# Editing a minibinder against elongation factor P

The target is elongation factor P.

Target sequence: MINVTELRPGNYFTEAGEIYNVLDILLNKTAMRKMIAKLKVKNVRTGAITEQTYNSGYQIDRISISKHKMTYLYDSGDFLVFMNTETFEQVELSKESLTWELNFIVPNSEVEMAGYEGEIFGITLAPKVALKITECAPGVKGNTVQNATKDAIVETGLRVSVPLFIEEGEVIMVKTTDGSYDGRA

Starting binder sequence: EKISRKEVKKFFDENREKLGGAGEDLEEALKNEGDYRELLPAVVRMRAKIKDPELKAKAREVARRLYKSQ

Predicted structure:
């Protein structure tokens, strides 16, 4: 355990059975009191961003998360099945917990997963991923309105707005933060 | 070290009796002239059903080699 004032952005800690990632910390010193730490935190399981306030001297469990190289194998219905690429043991995560991530992972591809004390709690997405377009209207040649776009569906089912010249079967780069088109692959 | 579909089939054939019902998914994947990449999920599903520790360890080694071959 450490003093809460030792936390820095990017640190992880546990509190009341939850795992939090520190996004920001503000330390305020009062004239006759110990410092107060205001933390902006993200619950790693729910994604909720909240503020938590502690007096300086409050003891907190700073933790180190583990990174695990996994291969996404298949969708079993209620769960997604992964294989640890170092131990080759399988791990299952609820499909419900990975709704966003499903838009960016392809079976038989490698993913990085975050864990703590034997629990795998999430996927760390690369900032951009290459995804193949499976459906879109035929490409448009010639002069068109600048910045005109059309909808495309990629191999994961994600809908992406793309330039009009993009055709079915092309591989595009997609930002994992918001699902937006980021160029041809 | 890589492993071929032929080598995976040899592993299955050599252990067919001990595998019993656990081997059904892998047997089906081996009968199809389908995507080599379907073998890894089949081996992982099979391994989850294996109770014999020695055979389970062998199946893990097959999975490792399949992974390295993709």
């Amino acid at each position: 355990m450490i003093n809460v004032t030792e936390l820095r952005p990017g640190n992880y800690f546990t509190e009341a059975g939850e795992i939090y990632n520190v996004l920001d910390i503000l330390l305020n010193k009062t004239a006759m009191r110990k410092m107060i730490a205001k933390l902006k935190v993200k619950n790693v399981r729910t994604g909720a961003i909240t503020e938590q306030t502690y007096n300086s001297g409050y003891q907190i469990d700073r933790i180190s998360i583990s990174k695990h190289k996994m291969t996404y194998l298949y969708d079993s219905g209620d769960f997604l099945v992964f294989m640890n690429t170092e131990t080759f043991e399988q791990v299952e995560l609820s499909k419900e917990s990975l709704t966003w991530e499903l838009n960016f992972i392809v079976p038989n591809s490698e993913v990085e997963m975050a864990g703590y004390e034997g629990e795998i709690f999430g996927i760390t997405l690369a900032p951009k991923v290459a995804l193949k377009i499976t459906e879109c209207a035929p490409g448009v040649k010639g002069n068109t309105v600048q910045n005109a776009t059309k909808d495309a569906i990629v191999e994961t089912g994600l809908r992406v707005s793309v330039p009009l010249f993009i055709e079915e079967g092309e591989v595009i780069m997609v930002k994992t933060t918001d699902g937006s088109y980021d160029g041809r692959a | 070290e890589k492993i071929s579909r032929k080598e995976v089939k040899k592993f299955f054939d050599e252990n067919r009796e001990k595998l019993g019902g656990a081997g059904e998914d892998l047997e089906e994947a081996l009968k199809n002239e389908g995507d080599y990449r379907e073998l890894l999920p089949a081996v992982v599903r099979m391994r989850a059903k294996i109770k014999d520790p020695e055979l389970k360890a062998k199946a893990r080694e097959v999975a490792r080699r399949l992974y390295k071959s993709q």

All structures and binding outcomes here are predictions from modelled complexes, not measurements.

Round 1. The first edit puts aspartate in place of Ala48, in the binder's third helix. The starting design has no reliable placement on the target, so the alanine has no contacts to report. The prediction marks the edit as affinity-reducing. The variant cannot be placed reliably either, which leaves the result unexplained by contacts, though aspartate generally suits a helix less well than alanine. The starting sequence remains the working design.

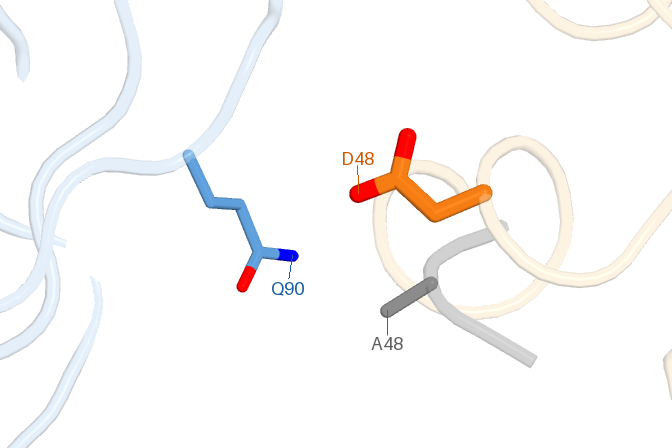
Aspartate in place of binder Ala48, with the old side chain in gray, the new one in orange and the target's Gln90 in blue. These views use one predicted model apiece and draw its polar contacts as dashes; the description keeps to bonds found in a majority of the models.

Round 2. The binder's fourth helix takes lysine in place of Arg60 and phenylalanine in place of Arg64. What either arginine touches is uncertain. Built into the working design, the pair is predicted to loosen binding. No dependable complex emerges, and the effect of swapping one positive side chain for another cannot be separated from that of adding an aromatic ring. Both arginines stay.

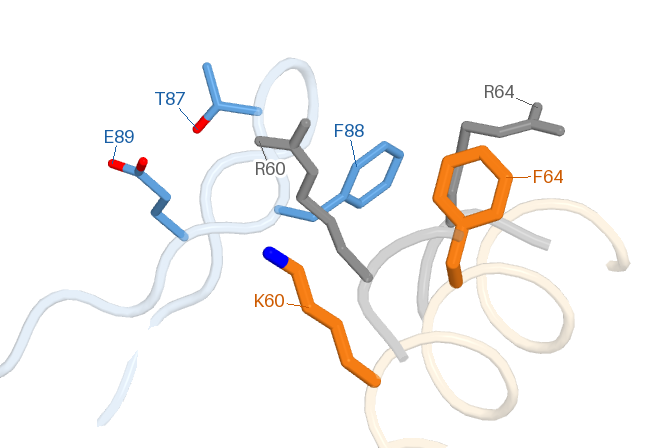
Lysine and phenylalanine in place of binder Arg60 and Arg64, with the target's Thr87, Phe88 and Glu89.

Round 3. The binder gets isoleucine in place of Arg60, whose partners are still undefined. Given this edit, the model expects diminished binding. The variant's position on the target is also unclear, so no particular contact can be blamed. One possibility is that a nonpolar side chain branching close to the backbone suits this site poorly. The edit is dropped.

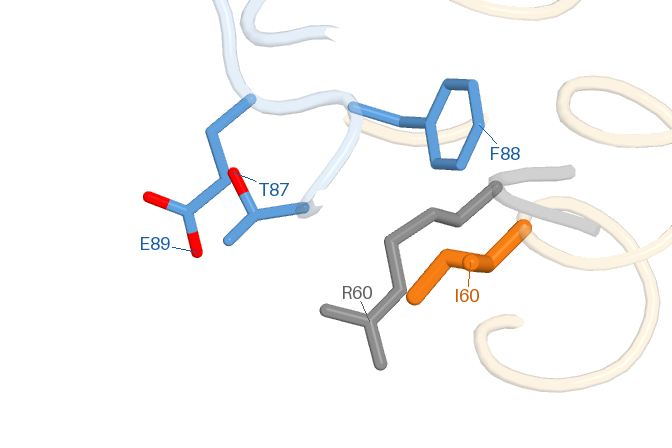
Isoleucine in place of binder Arg60, with the target's Thr87, Phe88 and Glu89.

Round 4. The third helix receives phenylalanine in place of Arg37 and lysine in place of Arg45, two binder residues with no assignable contacts. Under these edits, predicted binding is better. The binder now settles into a defined position, with Phe37 against the target's Asn108 and Lys45 against the target's Tyr74. A phenyl ring offers a flat, uncharged packing surface, and lysine's carbon chain can lie along an aromatic ring. Either could help, but the edits arrive together, so neither can claim the gain alone. Both enter the working design.

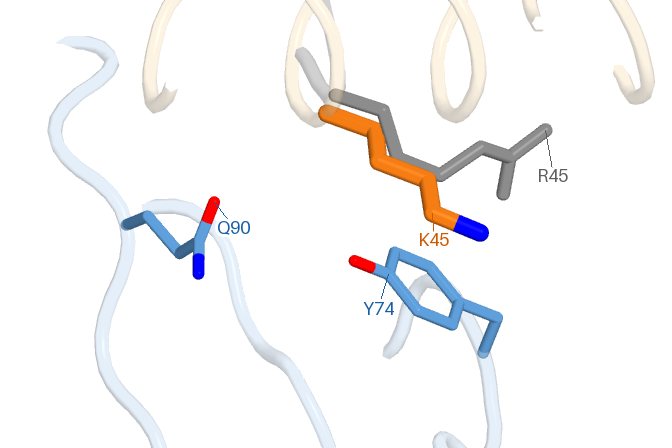
Lysine in place of binder Arg45, with the target's Tyr74 and Gln90.

Round 5. The binder's fourth helix takes proline in place of Arg64 and tryptophan in place of Tyr67. Arg64 rests on the target's Phe88, while Tyr67 nestles against the target's Met83, Thr85 and Phe88 and hydrogen-bonds to its Glu110. Versus the working design, this variant is predicted to be much the weaker binder. It no longer docks convincingly. Proline lacks the backbone NH that a helix relies on, and tryptophan may be too bulky for the tyrosine's space, so either edit could be responsible. Neither is kept.

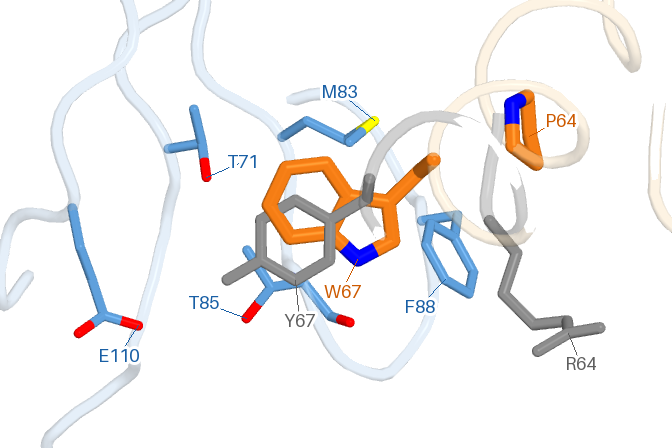
Proline and tryptophan in place of binder Arg64 and Tyr67, with the target's Thr71, Met83, Thr85, Phe88 and Glu110.

Round 6. Next come glutamine in place of the binder's Lys45 and asparagine in place of its Tyr67. The lysine lies against the target's Tyr74, and the tyrosine covers the target's Met83, Thr85 and Phe88 while bonding to its Glu110. The variant shows greatly reduced binding in the prediction, and its placement becomes uncertain. Losing the aromatic ring is a plausible cause, but this round cannot distinguish that from losing the lysine. The working design is unchanged.

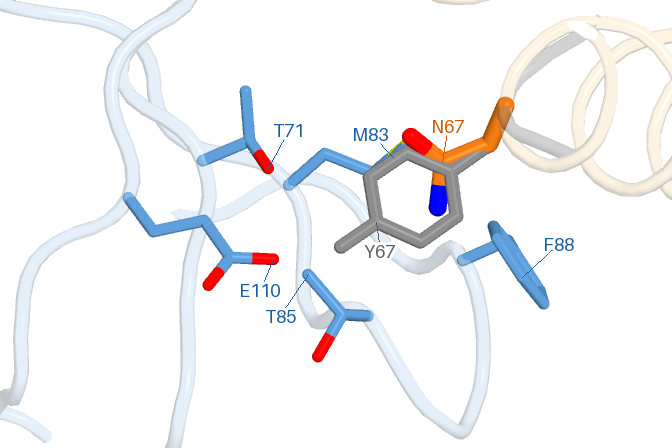
Asparagine in place of binder Tyr67, laid onto the earlier design's pose, with the target's Thr71, Met83, Thr85, Phe88 and Glu110.

Round 7. The binder's third helix gets glutamine in place of Phe37 and tyrosine in place of Arg47. Phe37 sits against the target's Asn108, and Arg47 forms a salt bridge with the target's Glu89. The computed verdict on this pair is strongly affinity-reducing. The model finds no trustworthy arrangement for the complex. One edit removes a nonpolar packing surface and the other a positive charge beside an acidic residue, and either or both may matter. Both are discarded.

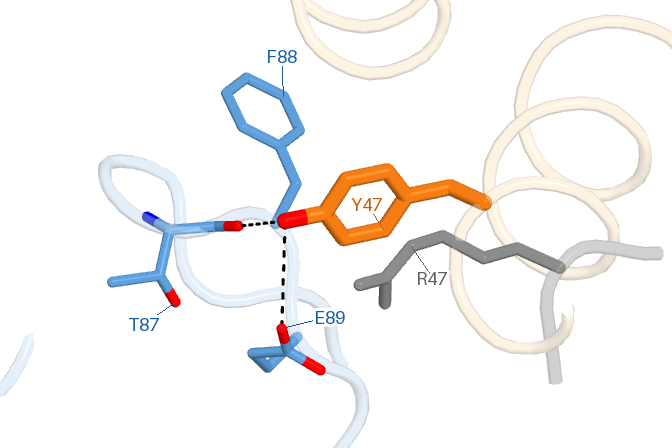
Tyrosine in place of binder Arg47, with the target's Thr87, Phe88 and Glu89.

Round 8. This edit puts lysine in place of the binder's Arg64, which leans on the target's Phe88. Introduced into the working design, it is predicted to leave binding about the same. The lysine leans on the same ring. Both side chains have a long carbon stem and a positive tip, so the contact probably does not need arginine's particular head group. With no clear gain, Arg64 stays.

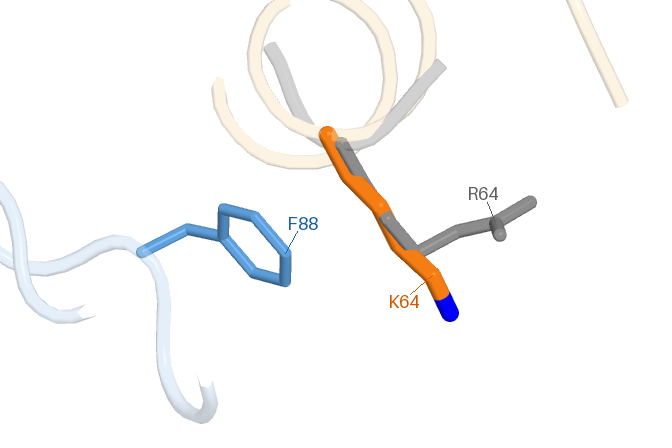
Lysine in place of binder Arg64, with the target's Phe88.

Round 9. Asparagine in place of the binder's Tyr67 now appears alone. The tyrosine touches the target's Met83, Thr85 and Phe88 and shares a hydrogen bond with its Glu110. Given this edit, the model expects sharply diminished binding. The binder loses its defined position, probably because a short polar amide cannot cover the methionine and phenylalanine as a ring does. This edit could account for the loss in round 6 by itself, leaving the effect of glutamine at binder position 45 unknown. Tyr67 is retained.

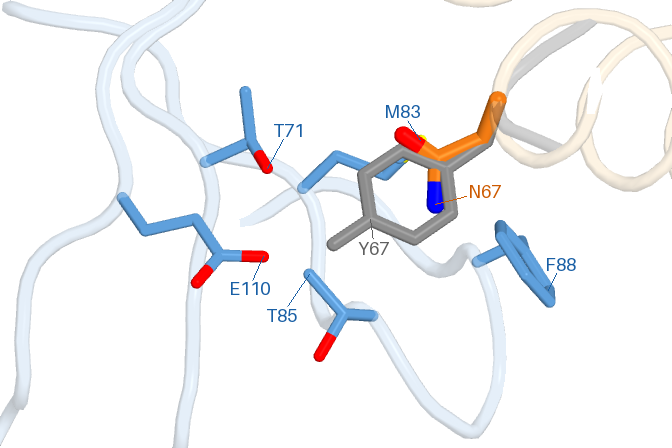
The variant with only asparagine in place of binder Tyr67, laid onto the earlier design's pose, with the target's Thr71, Met83, Thr85, Phe88 and Glu110.

Round 10. The binder takes glutamate in place of Arg47, the salt-bridge partner of the target's Glu89. Under this edit, modelled binding is worse. The new side chain's contacts cannot be read, because the docking is unreliable. A likely reason for the decline is that reversing the charge brings two negative groups close together, turning attraction into repulsion. Arg47 remains.

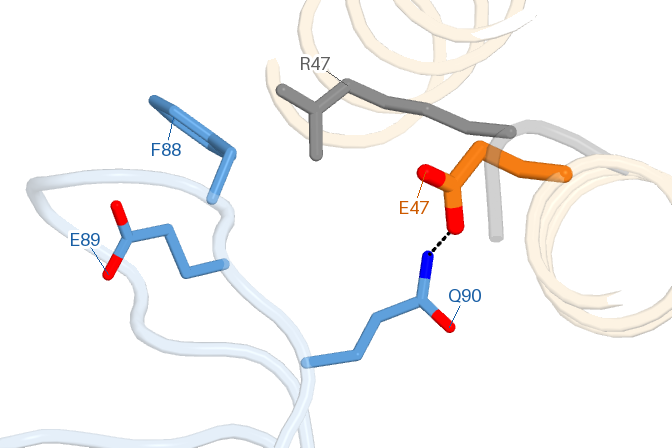
Glutamate in place of binder Arg47, with the target's Phe88, Glu89 and Gln90.

Round 11. The edits are lysine in place of Leu40, in the binder's third helix, and serine in place of Ala63, in its fourth. Leu40 fits against the target's Leu73 and Met83, whereas Ala63 makes no consistent contact with the target. Versus the working design, the variant is expected to be a far weaker binder. No well-defined complex survives. Placing a charge against two greasy side chains is the more obvious suspect, but the serine might also unsettle the binder's own fold, and neither is tested alone. Both are set aside.

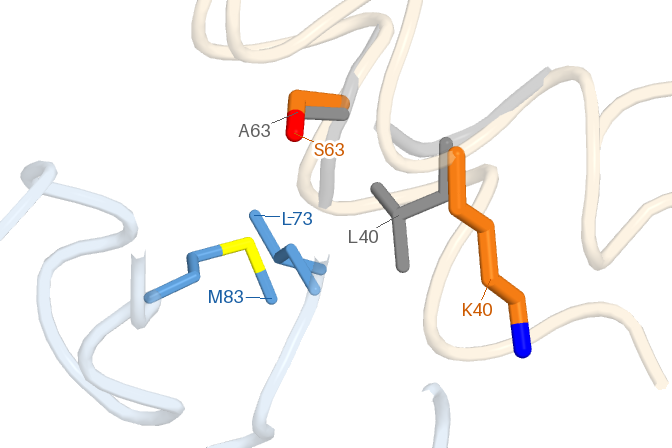
Lysine and serine in place of binder Leu40 and Ala63, laid onto the earlier design's pose, with the target's Leu73 and Met83.

Round 12. This round tries arginine in place of the binder's Tyr67, which contacts the target's Met83, Thr85 and Phe88 and hydrogen-bonds to its acidic Glu110. The variant shows a large drop in predicted binding. The model can no longer place it with confidence. Arginine could in principle pair with that glutamate, but the opportunity apparently does not make up for losing an uncharged ring on a largely nonpolar patch. The tyrosine stays.

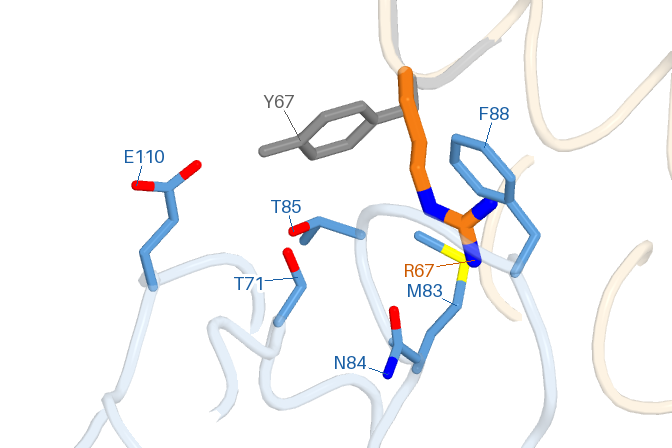
Arginine in place of binder Tyr67, laid onto the earlier design's pose, with target residues including Met83, Thr85, Phe88 and Glu110.

Round 13. The binder's third helix receives glutamine in place of Pro41, which only grazes the target's Leu73, Tyr74 and Asn108. The prediction marks this edit as strongly affinity-enhancing. Gln41 hydrogen-bonds to the backbone of the target's Leu73. Contacts also appear elsewhere: the binder's Phe37 now reaches the target's Leu73 and Pro107, and the binder's Gln70 hydrogen-bonds to the target's Asn108. Removing a proline may let the helix take a more regular shape and seat itself better, which would explain changes beyond the edited site. Gln41 joins the working design.

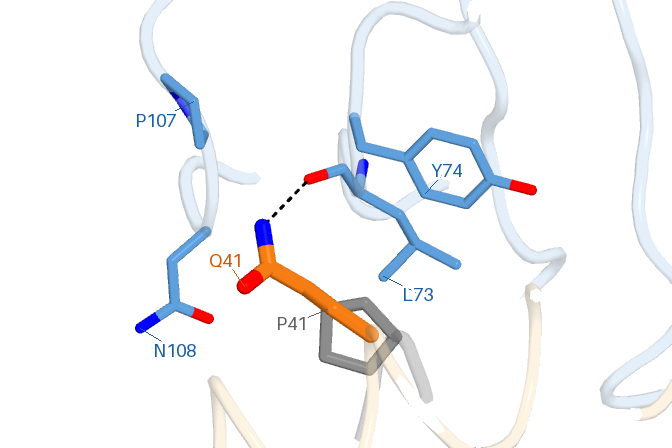
Glutamine in place of binder Pro41, with the target's Leu73, Tyr74, Pro107 and Asn108.

Round 14. The fourth helix gets glutamine in place of the binder's Arg60. The arginine hydrogen-bonds to the backbone of the target's Thr87, and both lies against and forms a salt bridge with the target's Glu89. Engineered into the working design, the edit is predicted to tighten binding. Gln60 hydrogen-bonds to the backbone of the target's Phe88 and to its Gln90. The binder's Val44 gains contact with the target's Tyr74, and the binder's Lys68 with the target's Phe88, while binder Arg47 gives up its salt bridge to target Glu89. The shorter, neutral side chain may allow a snugger fit that outweighs the lost charge pairing. Gln60 is carried forward.

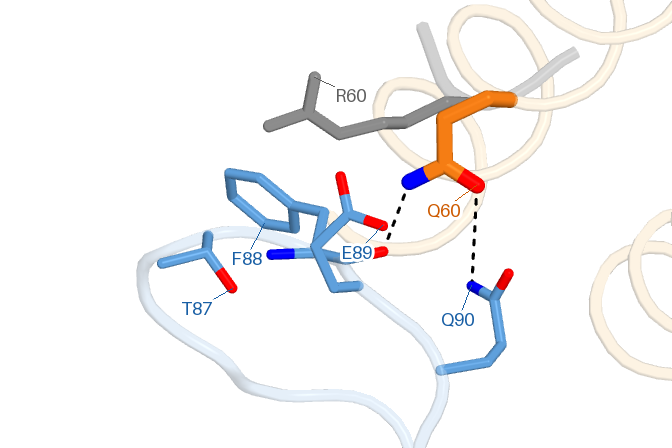
Glutamine in place of binder Arg60, with the target's Thr87, Phe88, Glu89 and Gln90.

Round 15. Lysine in place of the binder's Arg64 is tried in the updated working design, where the arginine still rests on the target's Phe88. Given this edit, the model expects essentially unaltered binding. Lysine keeps the contact, as in round 8, again suggesting that either long side chain can cover this ring. The working design keeps arginine.

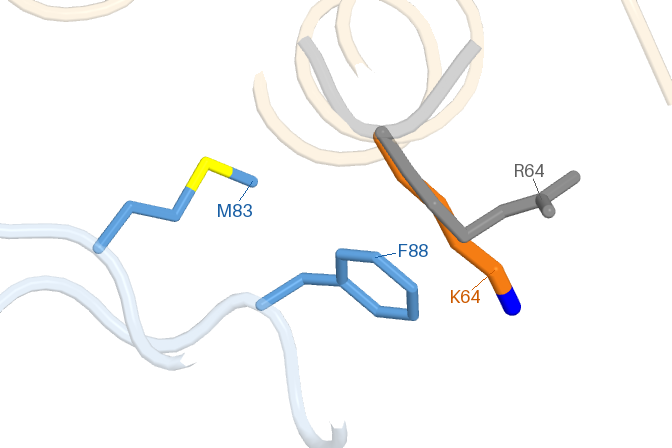
Lysine in place of binder Arg64, with the target's Met83 and Phe88.

Round 16. The binder takes valine in place of Gln60, which hydrogen-bonds to the target's Gln90 and to the backbone of its Phe88. Under this edit, predicted binding is far worse. Valine touches the target's Phe88, but its side chain cannot form hydrogen bonds. The binder's Arg47 loses its bond to the target's Gln90, and the binder's Val44 and Lys68 part from the target's Tyr74 and Phe88, respectively. A new backbone hydrogen bond from binder Val44 to target Gln90 apparently does not compensate. Together with round 3, this suggests that the site prefers a flexible polar side chain to a branched, greasy one. Gln60 stays.

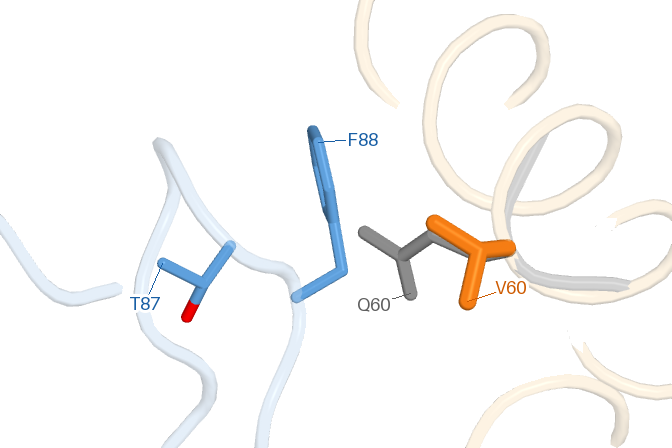
Valine in place of binder Gln60, with the old binder laid onto the new pose and the target's Thr87 and Phe88 drawn.

Round 17. The edit is valine in place of the binder's Gln41, which hydrogen-bonds to the backbone of the target's Leu73. Versus the working design, the variant is predicted to be about an equally good binder. Valine sits against the target's Leu73 and Tyr74, while the binder's Val44 loses touch with that tyrosine. Nonpolar packing seems able to stand in for the hydrogen bond, which suggests that the gain in round 13 owes much to removing proline. Gln41 is retained.

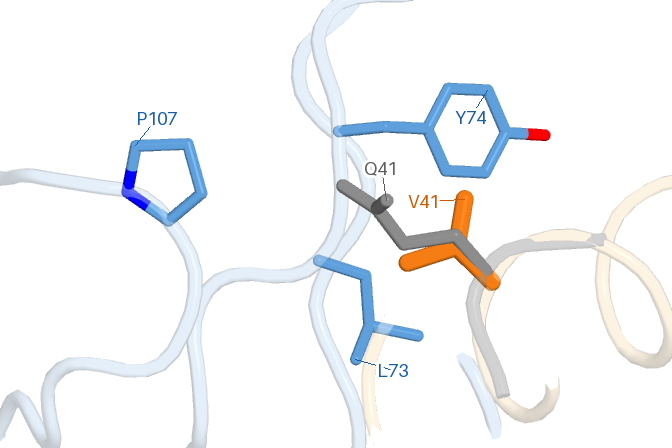
Valine in place of binder Gln41, with the target's Leu73, Tyr74 and Pro107.

Round 18. Isoleucine goes in place of the binder's Gln41, again replacing the side chain that bonds to the target's Leu73 backbone. The variant shows roughly unchanged binding in the model. Like valine, isoleucine contacts the target's Leu73 and Tyr74, and the binder's Val44 loses its contact with the latter. The site appears to accept polar and nonpolar side chains of moderate size. The edit is not adopted.

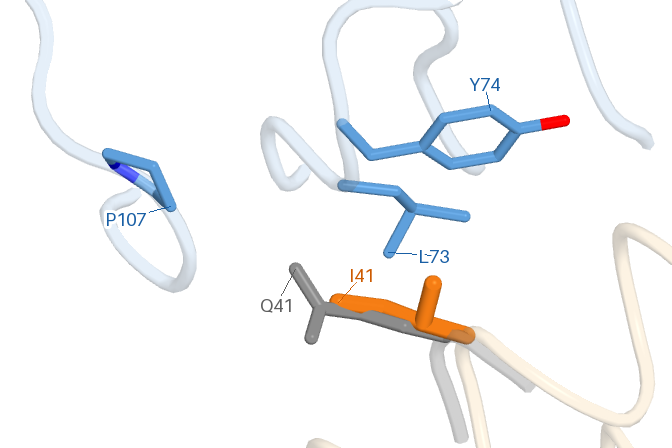
Isoleucine in place of binder Gln41, with the target's Leu73, Tyr74 and Pro107.

The best-ranked design overall is the working design from round 14, which is predicted to bind far better than the start. It carries phenylalanine in place of Arg37, glutamine in place of Pro41, lysine in place of Arg45 and glutamine in place of Arg60, and its interface is modelled with confidence.

Final binder sequence: EKISRKEVKKFFDENREKLGGAGEDLEEALKNEGDYFELLQAVVKMRAKIKDPELKAKAQEVARRLYKSQ

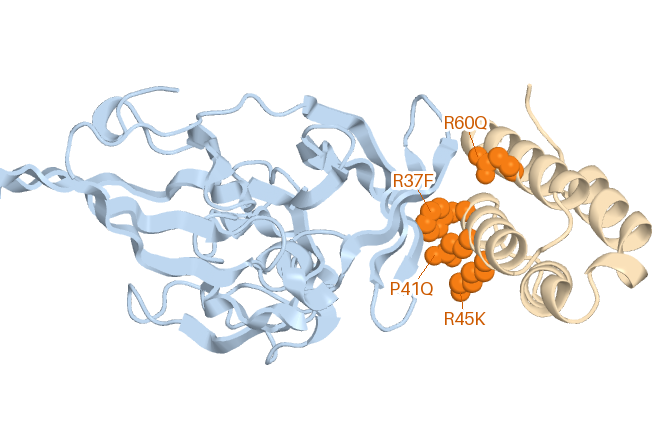
The whole final complex, with the target in pale blue, the binder in pale orange and the side chains that differ from the start as orange spheres.

The predictions favor a binder that lays two helices over the target's strands, covering the target's Leu73, Tyr74, Met83 and Phe88. On the binder's third helix, that means an aromatic ring at position 37, reaching the target's Leu73, Pro107 and Asn108, and nonpolar side chains at 40 and 44. The binder's Lys45 lies along the target's Tyr74, though its separate contribution is untested. At binder position 41, glutamine, valine and isoleucine serve about equally.

On the binder's fourth helix, the predictions favor tyrosine at 67, set against the target's Thr71, Met83, Thr85 and Phe88. Arginine or lysine at 64 joins the binder's Lys68 in covering that phenylalanine. Position 60 does best with glutamine, which bonds to the target's backbone and, like the binder's Arg47, to the target's Gln90. At the end of the binder, Gln70 adds a hydrogen bond to the target's Asn108.

The binder choices to avoid, by these predictions, are proline at 41, glutamate at 47, aspartate at 48, branched nonpolar residues at 60, and asparagine or arginine at 67. Lysine at 40 and proline at 64 are also suspect, although each appears only alongside another edit. Salt bridges to the target's Glu89 look dispensable when close packing and well-placed hydrogen bonds take over.